# Designing an antibody Fv against fatty-acyl-CoA synthase

This site on a fatty-acyl-CoA synthase from the Terrabacteria group posed a mixed chemical problem. A small nonpolar patch lay among aspartates, arginines and exposed backbone, so a binder had to cover hydrophobic surface while accommodating charges of both signs. Every structure and outcome described here came from a model's prediction, and none from an experiment.

Target sequence: MIITGGENVYSPEVERVLAEHPDVADVAVIGVPDDRWGESVKAVVQPVDGHSLDPDDLVAYARRRLAGYKVPRSIDVVAEMPRNATGKILKKVLRHPYWPDRAI

Starting Fv: VH: QVQLVQSGAEVKKPGASVKVSCKASGYTFLNHSIHWVRQAPGQGLEWMGRIKPNRGDTKYAPRLQDRVTMTRDTSTSTVYMELSSLRSEDTAVYYCARLSKIPYLEHYWGQGTTVTVSS VL: DVVMTQSPLSLPVTLGQPASISCKSSQSLVDDKYWTGLNWFQQRPGQSPRRLIYEASNRDSGVPDRFSGSGSGTDFTLKISRVEAEDVGVYYCMQNLDPPFTFGQGTRLEIK

Folding the sequences together gives this model.
């Protein structure tokens, strides 16, 4: 669960909406640190092979289908999603650059 | 590093056309719109339009739409802006820019191309 | 088209003093309270424009903290807490909510 501006965002809900976009092959939605919102919604998106994907178009697509706080504030377009041996997306790998490696 | 490098200065007569190029590097060209903005001497910035390089879709400012054409060459990662039926009022610095509606995407501007329209 | 109106158009400021620039839009730039399509740009003499502020109040990467933005709806403000010599230039507000994107007329900041 992502908490942005005090609102709860279920990443699977956002992922389902974005996955319906015709140029999206796969998507993972994560929270990243944000000075204003605490966390912000980020989508990591793999385009359909041979397609391109403009992040502005994907945001516009999401804004027509989701409440504003659920819409990704950032999008990374990647050639390949990180996966384990069974094909599951490794969200921990996607999150790692944004969350400092600090001991708790 | 993202760079937008524009073609050199042009001097044109009224009634002619000009075609300014903008070569993009340092990012995936097909994934981002390129916008054109001009600035007449001593004046503010005027948005001219934008092109989406993936399919070539364009949107133009209404007051220029009958004279401006934007195209791209995906093999060279280059966008072109052509302005026809030039007038002295079209004398300006023309910028290409990678602008975005997404808050956290950085904006990048070309160095500008001076177009002078004189008889 | 969304009309963006800046004031003042000319702003002479003494070094080290604050500066404040107003921008008013003909339509609300807030979309469902979480999205604000208002940006501030700086253009130093002889240079291309540079974004300073996005979403009305967020500094872009590498922008000094003496720059701050505020406002909502149709009324927005850019503030410079202590003007430095390198701040000379023209400042533009810009809306990017819907095309055509539109700019304010610009505010020329000069050191007096």
């Amino acid at each position: 669960m992502i908490i942005t501006g005090g609102e709860n965002v279920y990443s699977p809900e956002v992922e389902r909406v974005l996955a319906e976009h015709p140029d999206v092959a796969d998507v993972a939605v994560i929270g990243v640190p944000d000075d204003r919102w605490g966390e912000s919604v980020k989508a990591v998106v793999q385009p359909v092979d041979g397609h391109s994907l403009d992040p502005d178009d994907l945001v516009a697509y999401a804004r027509r289908r989701l409440a504003g706080y659920k819409v990704p504030r950032s999008i990374d377009v990647v050639a390949e999603m990180p996966r384990n041996a069974t094909g599951k997306i490794l969200k921990k790998v996607l999150r790692h650059p944004y969350w400092p490696d600090r001991a708790i | 590093q993202v760079q937008l490098v524009q073609s050199g200065a042009e001097v044109k007569k009224p009634g002619a056309s000009v075609k300014v190029s903008c070569k993009a590097s340092g990012y995936t060209f097909l994934n981002h719109s390129i916008h054109w903005v001009r600035q007449a001497p001593g004046q503010g910035l005027e948005w001219m339009g934008r092109i989406k390089p993936n399919r070539g879709d364009t949107k133009y400012a209404p007051r220029l739409q009958d004279r401006v054409t934007m195209t791209r060459d995906t093999s060279t990662s280059t966008v072109y802006m052509e302005l026809s039926s030039l007038r002295s009022e079209d004398t300006a610095v023309y910028y290409c820019a990678r602008l975005s509606k997404i808050p956290y995407l950085e904006h990048y501007w070309g160095q500008g191309t001076t177009v002078t329209v004189s008889s | 088209d969304v009309v963006m109106t800046q004031s003042p158009l000319s702003l002479p400021v003494t070094l080290g003093q604050p500066a404040s620039i107003s921008c008013k839009s003909s339509q609300s730039l807030v979309d469902d309270k979480y999205w604000t399509g208002l940006n501030w740009f700086q253009q130093r003499p002889g240079q291309s424009p540079r974004r300073l502020i996005y979403e009305a109040s967020n500094r872009d990467s590498g922008v000094p903290d003496r720059f701050s933005g505020s406002g909502s709806g149709t009324d927005f403000t850019l503030k410079i807490s202590r003007v430095e010599a390198e701040d000379v230039g023209v400042y533009y507000c810009m809306q990017n909510l819907d095309p055509p994107f539109t700019f304010g007329q610009g505010t020329r900041l000069e050191i007096k």

The prefixes H: and L: mark the antibody's heavy and light chains, each numbered sequentially, and residues without a prefix belong to the target. Each design was compared with the parent sequence, meaning the best one up to that point.

Design 1. The short version for phenylalanine in place of L:Tyr34: likely no change in binding. This CDR-L1 tyrosine had hydrogen-bonded to Glu7 and rested against Trp37, Gly68 and Tyr69. Phenylalanine kept the aromatic contacts and a backbone hydrogen bond to Arg73. The hydroxyl appeared dispensable, perhaps because L:Lys33 took up Glu7 in a salt bridge. The parent sequence kept its tyrosine.

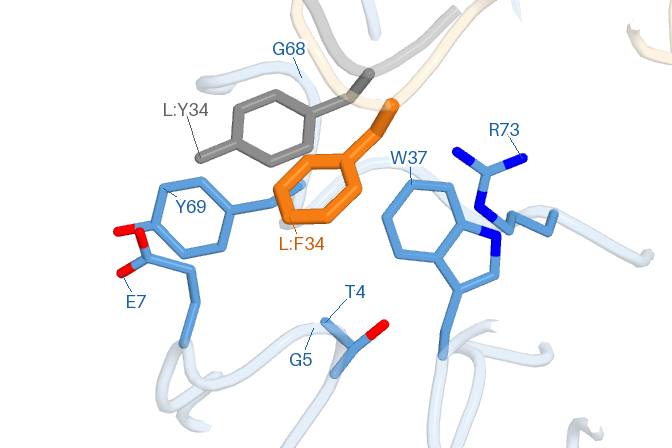
Phenylalanine (orange) in place of L:Tyr34 (gray), with target residues including Glu7, Trp37 and Tyr69 in blue. Each close-up shows one of several predicted models, with close polar atoms joined by dashes; only those that persist from model to model count as bonds in the text.

Design 2. Asparagine in place of L:Asp32 weakened predicted binding. The aspartate, in CDR-L1, had hydrogen-bonded to the backbone of Gly68. The mutant could not be placed reliably on the target, so no new contacts were available to explain the loss, and it was set aside.

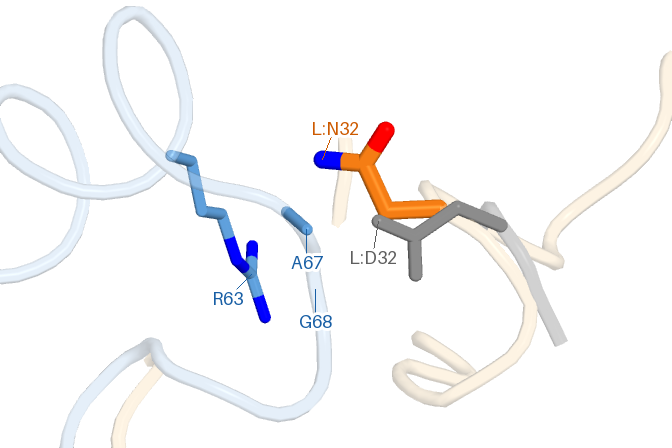
Asparagine in place of L:Asp32, near Arg63, Ala67 and Gly68.

Design 3. Serine in place of H:Asn31 was best thought of as a downgrade to modelled binding. This CDR-H1 asparagine had lain against Leu53 and hydrogen-bonded to its backbone. A shorter side chain may have reached less well, but the mutant complex was too uncertain to tell. Asparagine stayed.

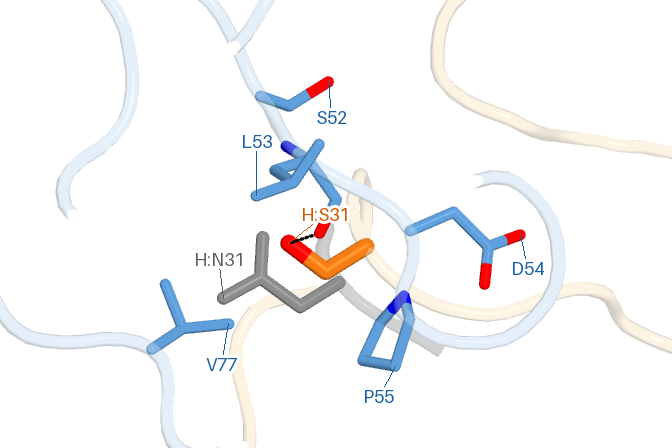
Serine in place of H:Asn31, beside Ser52, Leu53 and Pro55.

Design 4. The short version for phenylalanine in place of L:Ser57: likely better binding. The CDR-L2 serine had only grazed Arg36, in a target loop, whereas the ring settled against it. Aromatic faces pair well with arginine's flat, charged end, which probably outweighed a lost contact between H:Leu30 and Ser52. The mutation entered the parent sequence.

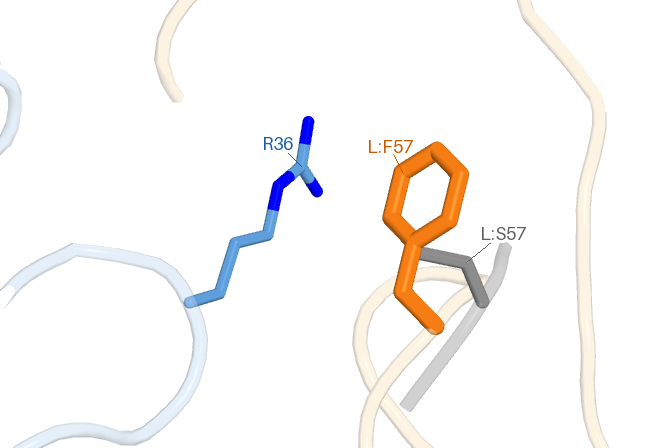
Phenylalanine in place of L:Ser57, next to Arg36.

Design 5. Asparagine in place of L:Asp32, now on the updated parent sequence, again weakened predicted binding and was dropped. Aspartate had sat against Gly68 and hydrogen-bonded to its backbone, while asparagine hardly reached it. As the two are nearly the same shape, the carboxylate itself seemed to matter. A new salt bridge from H:Arg55 to Asp23 did not make up the difference.

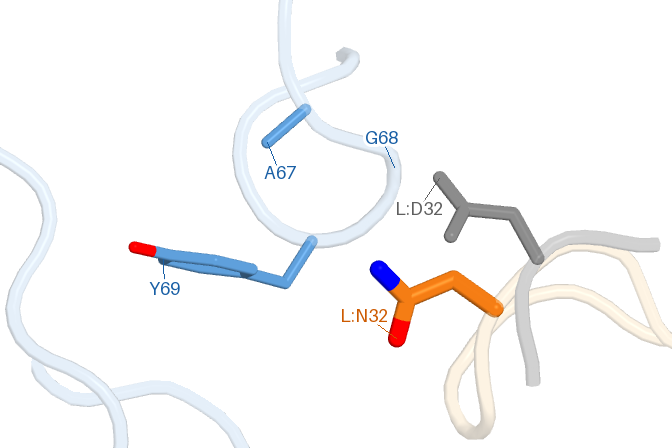
Asparagine in place of L:Asp32, with Ala67, Gly68 and Tyr69.

Design 6. Isoleucine in place of L:Tyr34 amounted to a downgrade in computed binding and was not kept. It still met Trp37, Gly68 and Tyr69, but the bond to Glu7 disappeared, and both L:Asp32 and L:Trp35 loosened their hold on Gly68. Since phenylalanine had been tolerated, the likelier cause was the missing flat ring, which may have helped seat the loop.

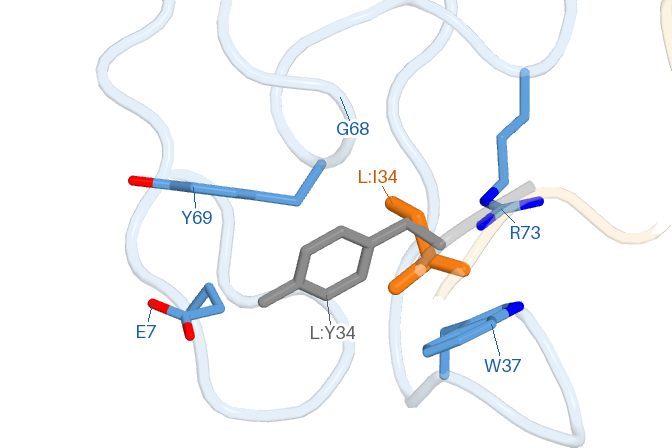
Isoleucine in place of L:Tyr34, among Glu7, Trp37, Gly68 and Tyr69.

Design 7. The short version for valine in place of H:Ile102: likely better binding. This CDR-H3 residue sat on the helical patch of Pro55, Asp56 and Val59. Valine gave up contact with Ile75 but added a hydrogen bond from its own backbone to Asp56, while H:Tyr104 gained packing against Asp34 and the L:Glu55 backbone bonded to Arg36. Removing one carbon may have let the loop settle more comfortably. Valine was carried forward.

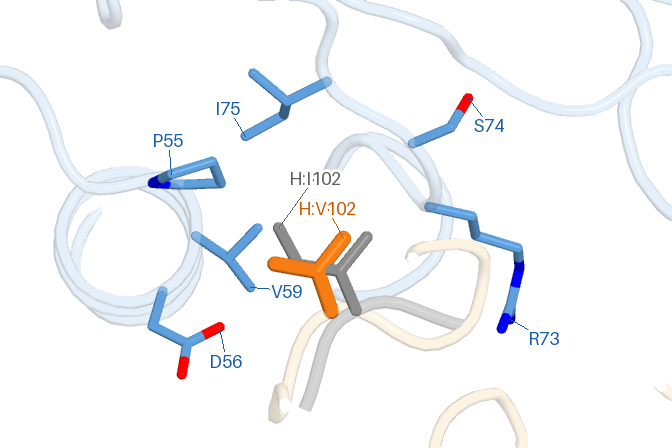
Valine in place of H:Ile102, with Pro55, Asp56, Val59 and Ile75.

Design 8. Tryptophan in place of H:Tyr104 greatly weakened predicted binding and was discarded. The CDR-H3 tyrosine had hydrogen-bonded to Asp34 and shared a backbone-to-backbone hydrogen bond with Arg73. Tryptophan still touched Arg73 and Ser74 but made neither bond, suggesting that its bulk pushed the main chain out of position.

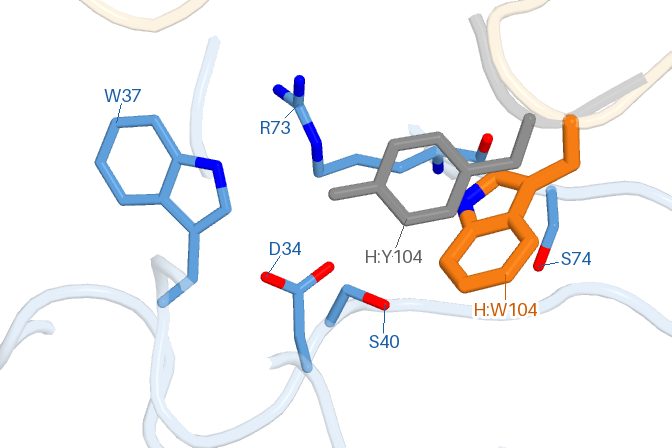
Tryptophan in place of H:Tyr104, near Asp34, Arg73 and Ser74.

Design 9. Glycine in place of H:Ser33 could be thought of as neutral for modelled binding. Both residues at this CDR-H1 position only brushed Asp54, so the serine side chain apparently contributed little. The parent sequence was unchanged.

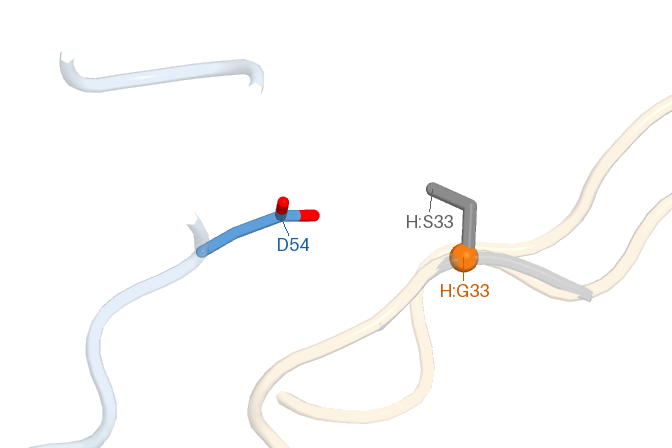
Glycine in place of H:Ser33, beside Asp54.

Design 10. The short version for serine in place of H:Asn31, retried on the current parent sequence: likely worse binding. Serine preserved the hydrogen bond to the Leu53 backbone but lost asparagine's close packing against that residue, and the L:Glu55 bond to Arg36 also went. The hydrogen bond to Leu53 alone seemed insufficient, and asparagine was retained.

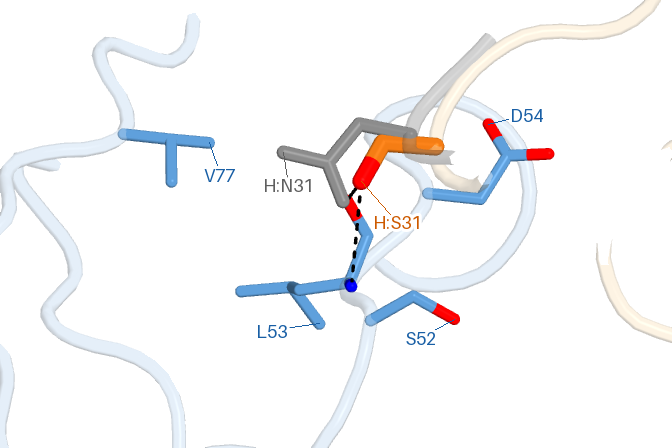
Serine in place of H:Asn31, with Ser52, Leu53, Asp54 and Val77.

Design 11. Isoleucine in place of H:Lys52 sharply weakened computed binding and was rejected. The CDR-H2 lysine had formed a salt bridge with Asp57, on an acidic stretch that included Asp54 and Asp56. No dependable model of the mutant complex emerged, so the loss of that charge pair was a plausible but unconfirmed cause.

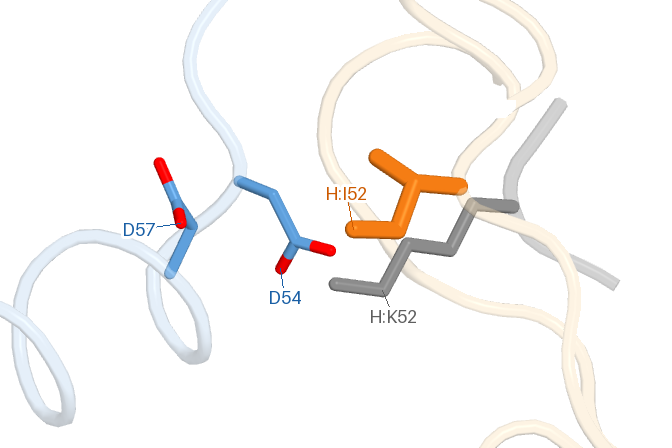
Isoleucine in place of H:Lys52, near Asp54 and Asp57.

Design 12. Glutamate in place of H:Val102 was a large downgrade to predicted binding. It remained against Asp56 and Val59 but lost Pro55 and the backbone bond to Asp56, and H:Tyr104 lost its main-chain pairing with Arg73. A carboxylate was probably costly to bury on nonpolar surface beside another acid. Valine stayed.

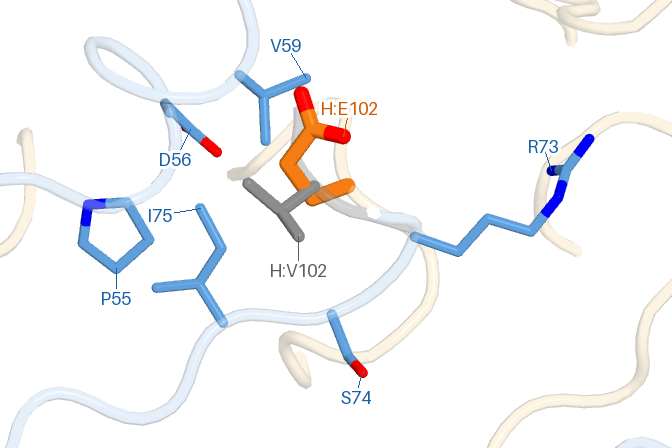
Glutamate in place of H:Val102, with Pro55, Asp56, Val59 and Arg73.

Design 13. The short version for proline in place of H:Ser33: likely much worse binding. Proline made fuller contact with Asp54 than serine had, and H:Val102 lost its packing against Asp56 while H:Lys101 gained some. These shifts did not explain so large a drop. Since glycine had been tolerated, proline's rigid ring or missing amide hydrogen may have disturbed the antibody's own backbone. Serine was kept.

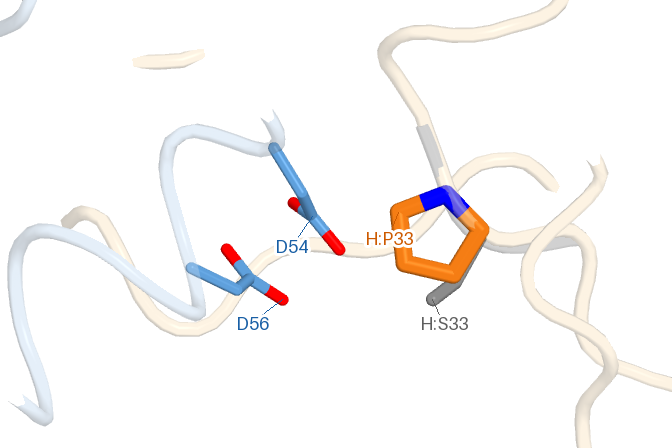
Proline in place of H:Ser33, near Asp54 and Asp56.

Design 14. Methionine in place of H:Asn31 severely weakened modelled binding and was not adopted. The longer, nonpolar side chain moved to Pro55 and Val77, abandoning both the packing and the hydrogen bond at Leu53. Taken with the serine designs, this suggested that the position needed asparagine's size and polarity together.

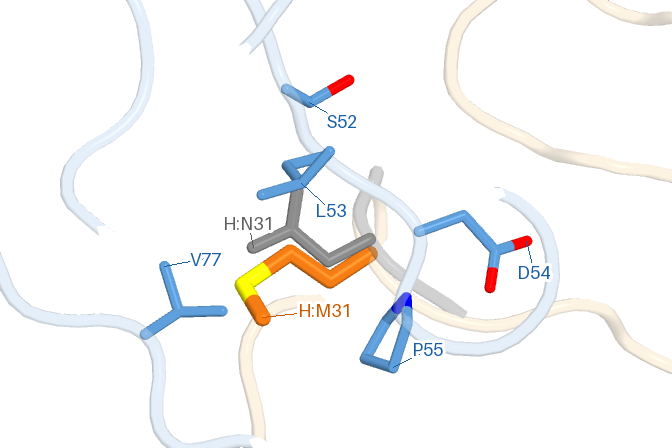
Methionine in place of H:Asn31, with Leu53, Pro55 and Val77.

Design 15. Glutamine in place of H:Tyr104 counted as an upgrade to predicted binding and joined the parent sequence. It kept the hydrogen bond to Asp34 and the backbone pairing with Arg73, and added hydrogen bonds to Ser40 and Ser74. Nearby, H:Val102 traded its Asp56 contacts for Ser74. Either the new bonds or relief from the ring's bulk could have accounted for the gain.

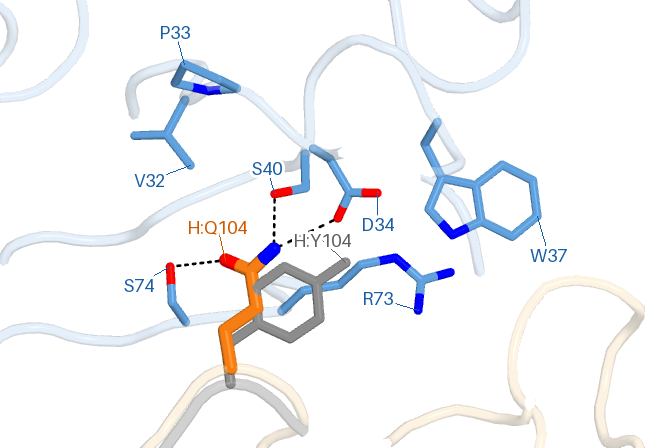
Glutamine in place of H:Tyr104, among Asp34, Ser40, Arg73 and Ser74.

Design 16. The short version for alanine in place of H:Gln104: likely no change in binding. Alanine lost the bonds to Asp34, Ser40 and Ser74, retaining only the backbone pairing with Arg73. This implied that modest size and main-chain placement mattered more than glutamine's polar contacts, although a new salt bridge from L:Arg59 to Asp35 may have compensated. Glutamine remained.

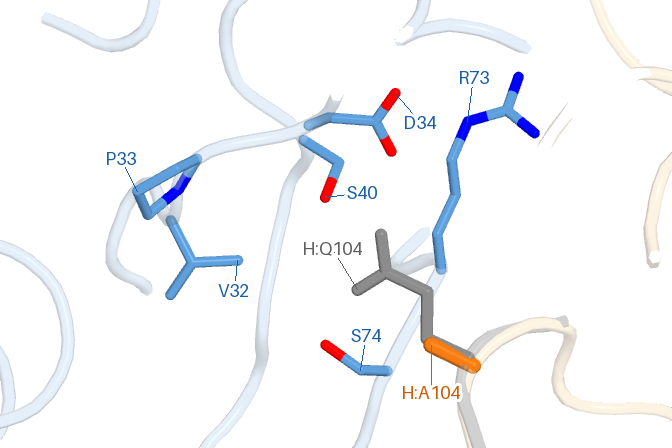
Alanine in place of H:Gln104, with Asp34, Ser40, Arg73 and Ser74.

Design 17. Leucine in place of H:Val102 weakened computed binding by a wide margin and was dropped. It still covered Pro55 and Val59 but reached Arg73 and Ile75 instead of Ser74. Meanwhile H:Gln104 lost its backbone bond to Arg73, and H:Leu105 left Pro55. Leucine branches farther from the backbone than valine or isoleucine, and that shape probably displaced its neighbours.

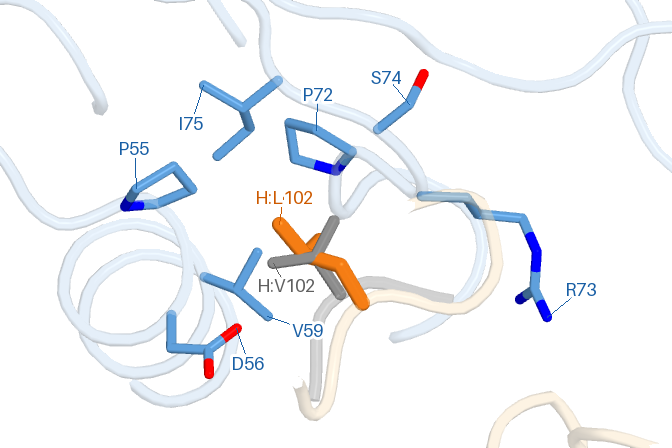
Leucine in place of H:Val102, near Pro55, Val59, Arg73 and Ile75.

Design 18. Aspartate in place of L:Asn58 was an upgrade to expected binding and was kept. The CDR-L2 asparagine had hydrogen-bonded to Asp34, whereas aspartate lay against Arg36 and formed a salt bridge with it. Pairing a charge with the arginine already touched by L:Phe57 apparently outweighed the loss of both the old bond and the one from H:Gln104 to Ser74.

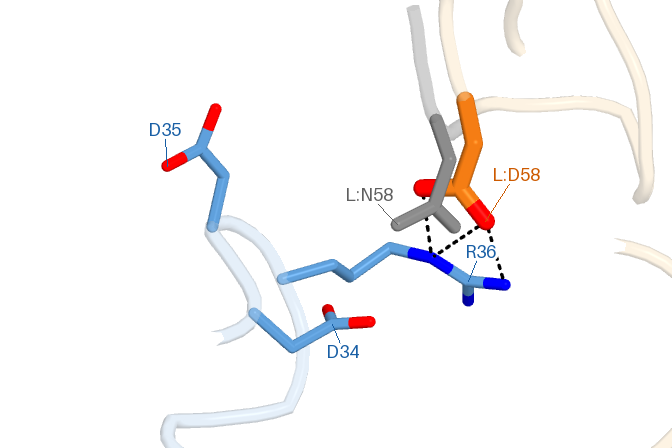
Aspartate in place of L:Asn58, beside Asp34, Asp35 and Arg36.

Design 18 was the best overall, combining H:Val102, H:Gln104, L:Phe57 and L:Asp58. It was predicted to bind far better than the starting Fv, and its interface was modelled with confidence.

Final Fv: VH: QVQLVQSGAEVKKPGASVKVSCKASGYTFLNHSIHWVRQAPGQGLEWMGRIKPNRGDTKYAPRLQDRVTMTRDTSTSTVYMELSSLRSEDTAVYYCARLSKVPQLEHYWGQGTTVTVSS VL: DVVMTQSPLSLPVTLGQPASISCKSSQSLVDDKYWTGLNWFQQRPGQSPRRLIYEAFDRDSGVPDRFSGSGSGTDFTLKISRVEAEDVGVYYCMQNLDPPFTFGQGTRLEIK

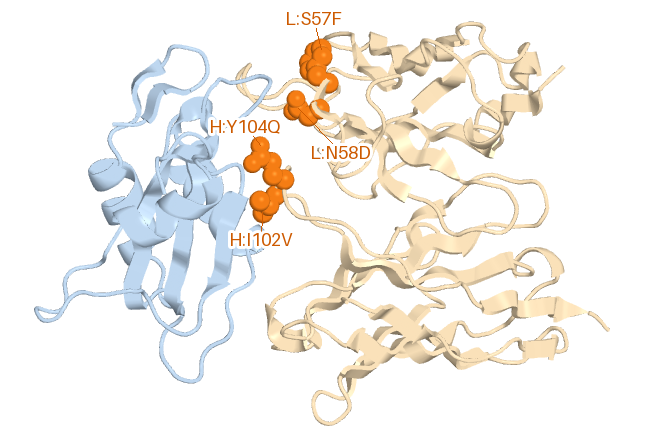
The whole final complex, with the target in pale blue, the Fv in pale orange and the side chains that differ from the start as orange spheres.

At the centre of the interface, the predictions favored a compact CDR-H3: a small, beta-branched nonpolar residue at H:102 against Pro55 and Val59, and glutamine or alanine at H:104 with its backbone paired to Arg73. Around Arg36 they favored an aromatic ring at L:57 and an acid at L:58. They also favored keeping an aromatic residue at L:34, aspartate at L:32 for the Gly68 backbone, asparagine at H:31 for Leu53, and lysine at H:52 opposite Asp57. The broad contact of L:Trp35 and the salt bridges from L:Asp31 to Arg63 and L:Glu55 to Arg73 persisted, but were never tested by mutation. The choices to avoid most, by prediction, were leucine or glutamate at H:102, tryptophan at H:104, proline at H:33, and nonpolar replacements at H:31 and H:52.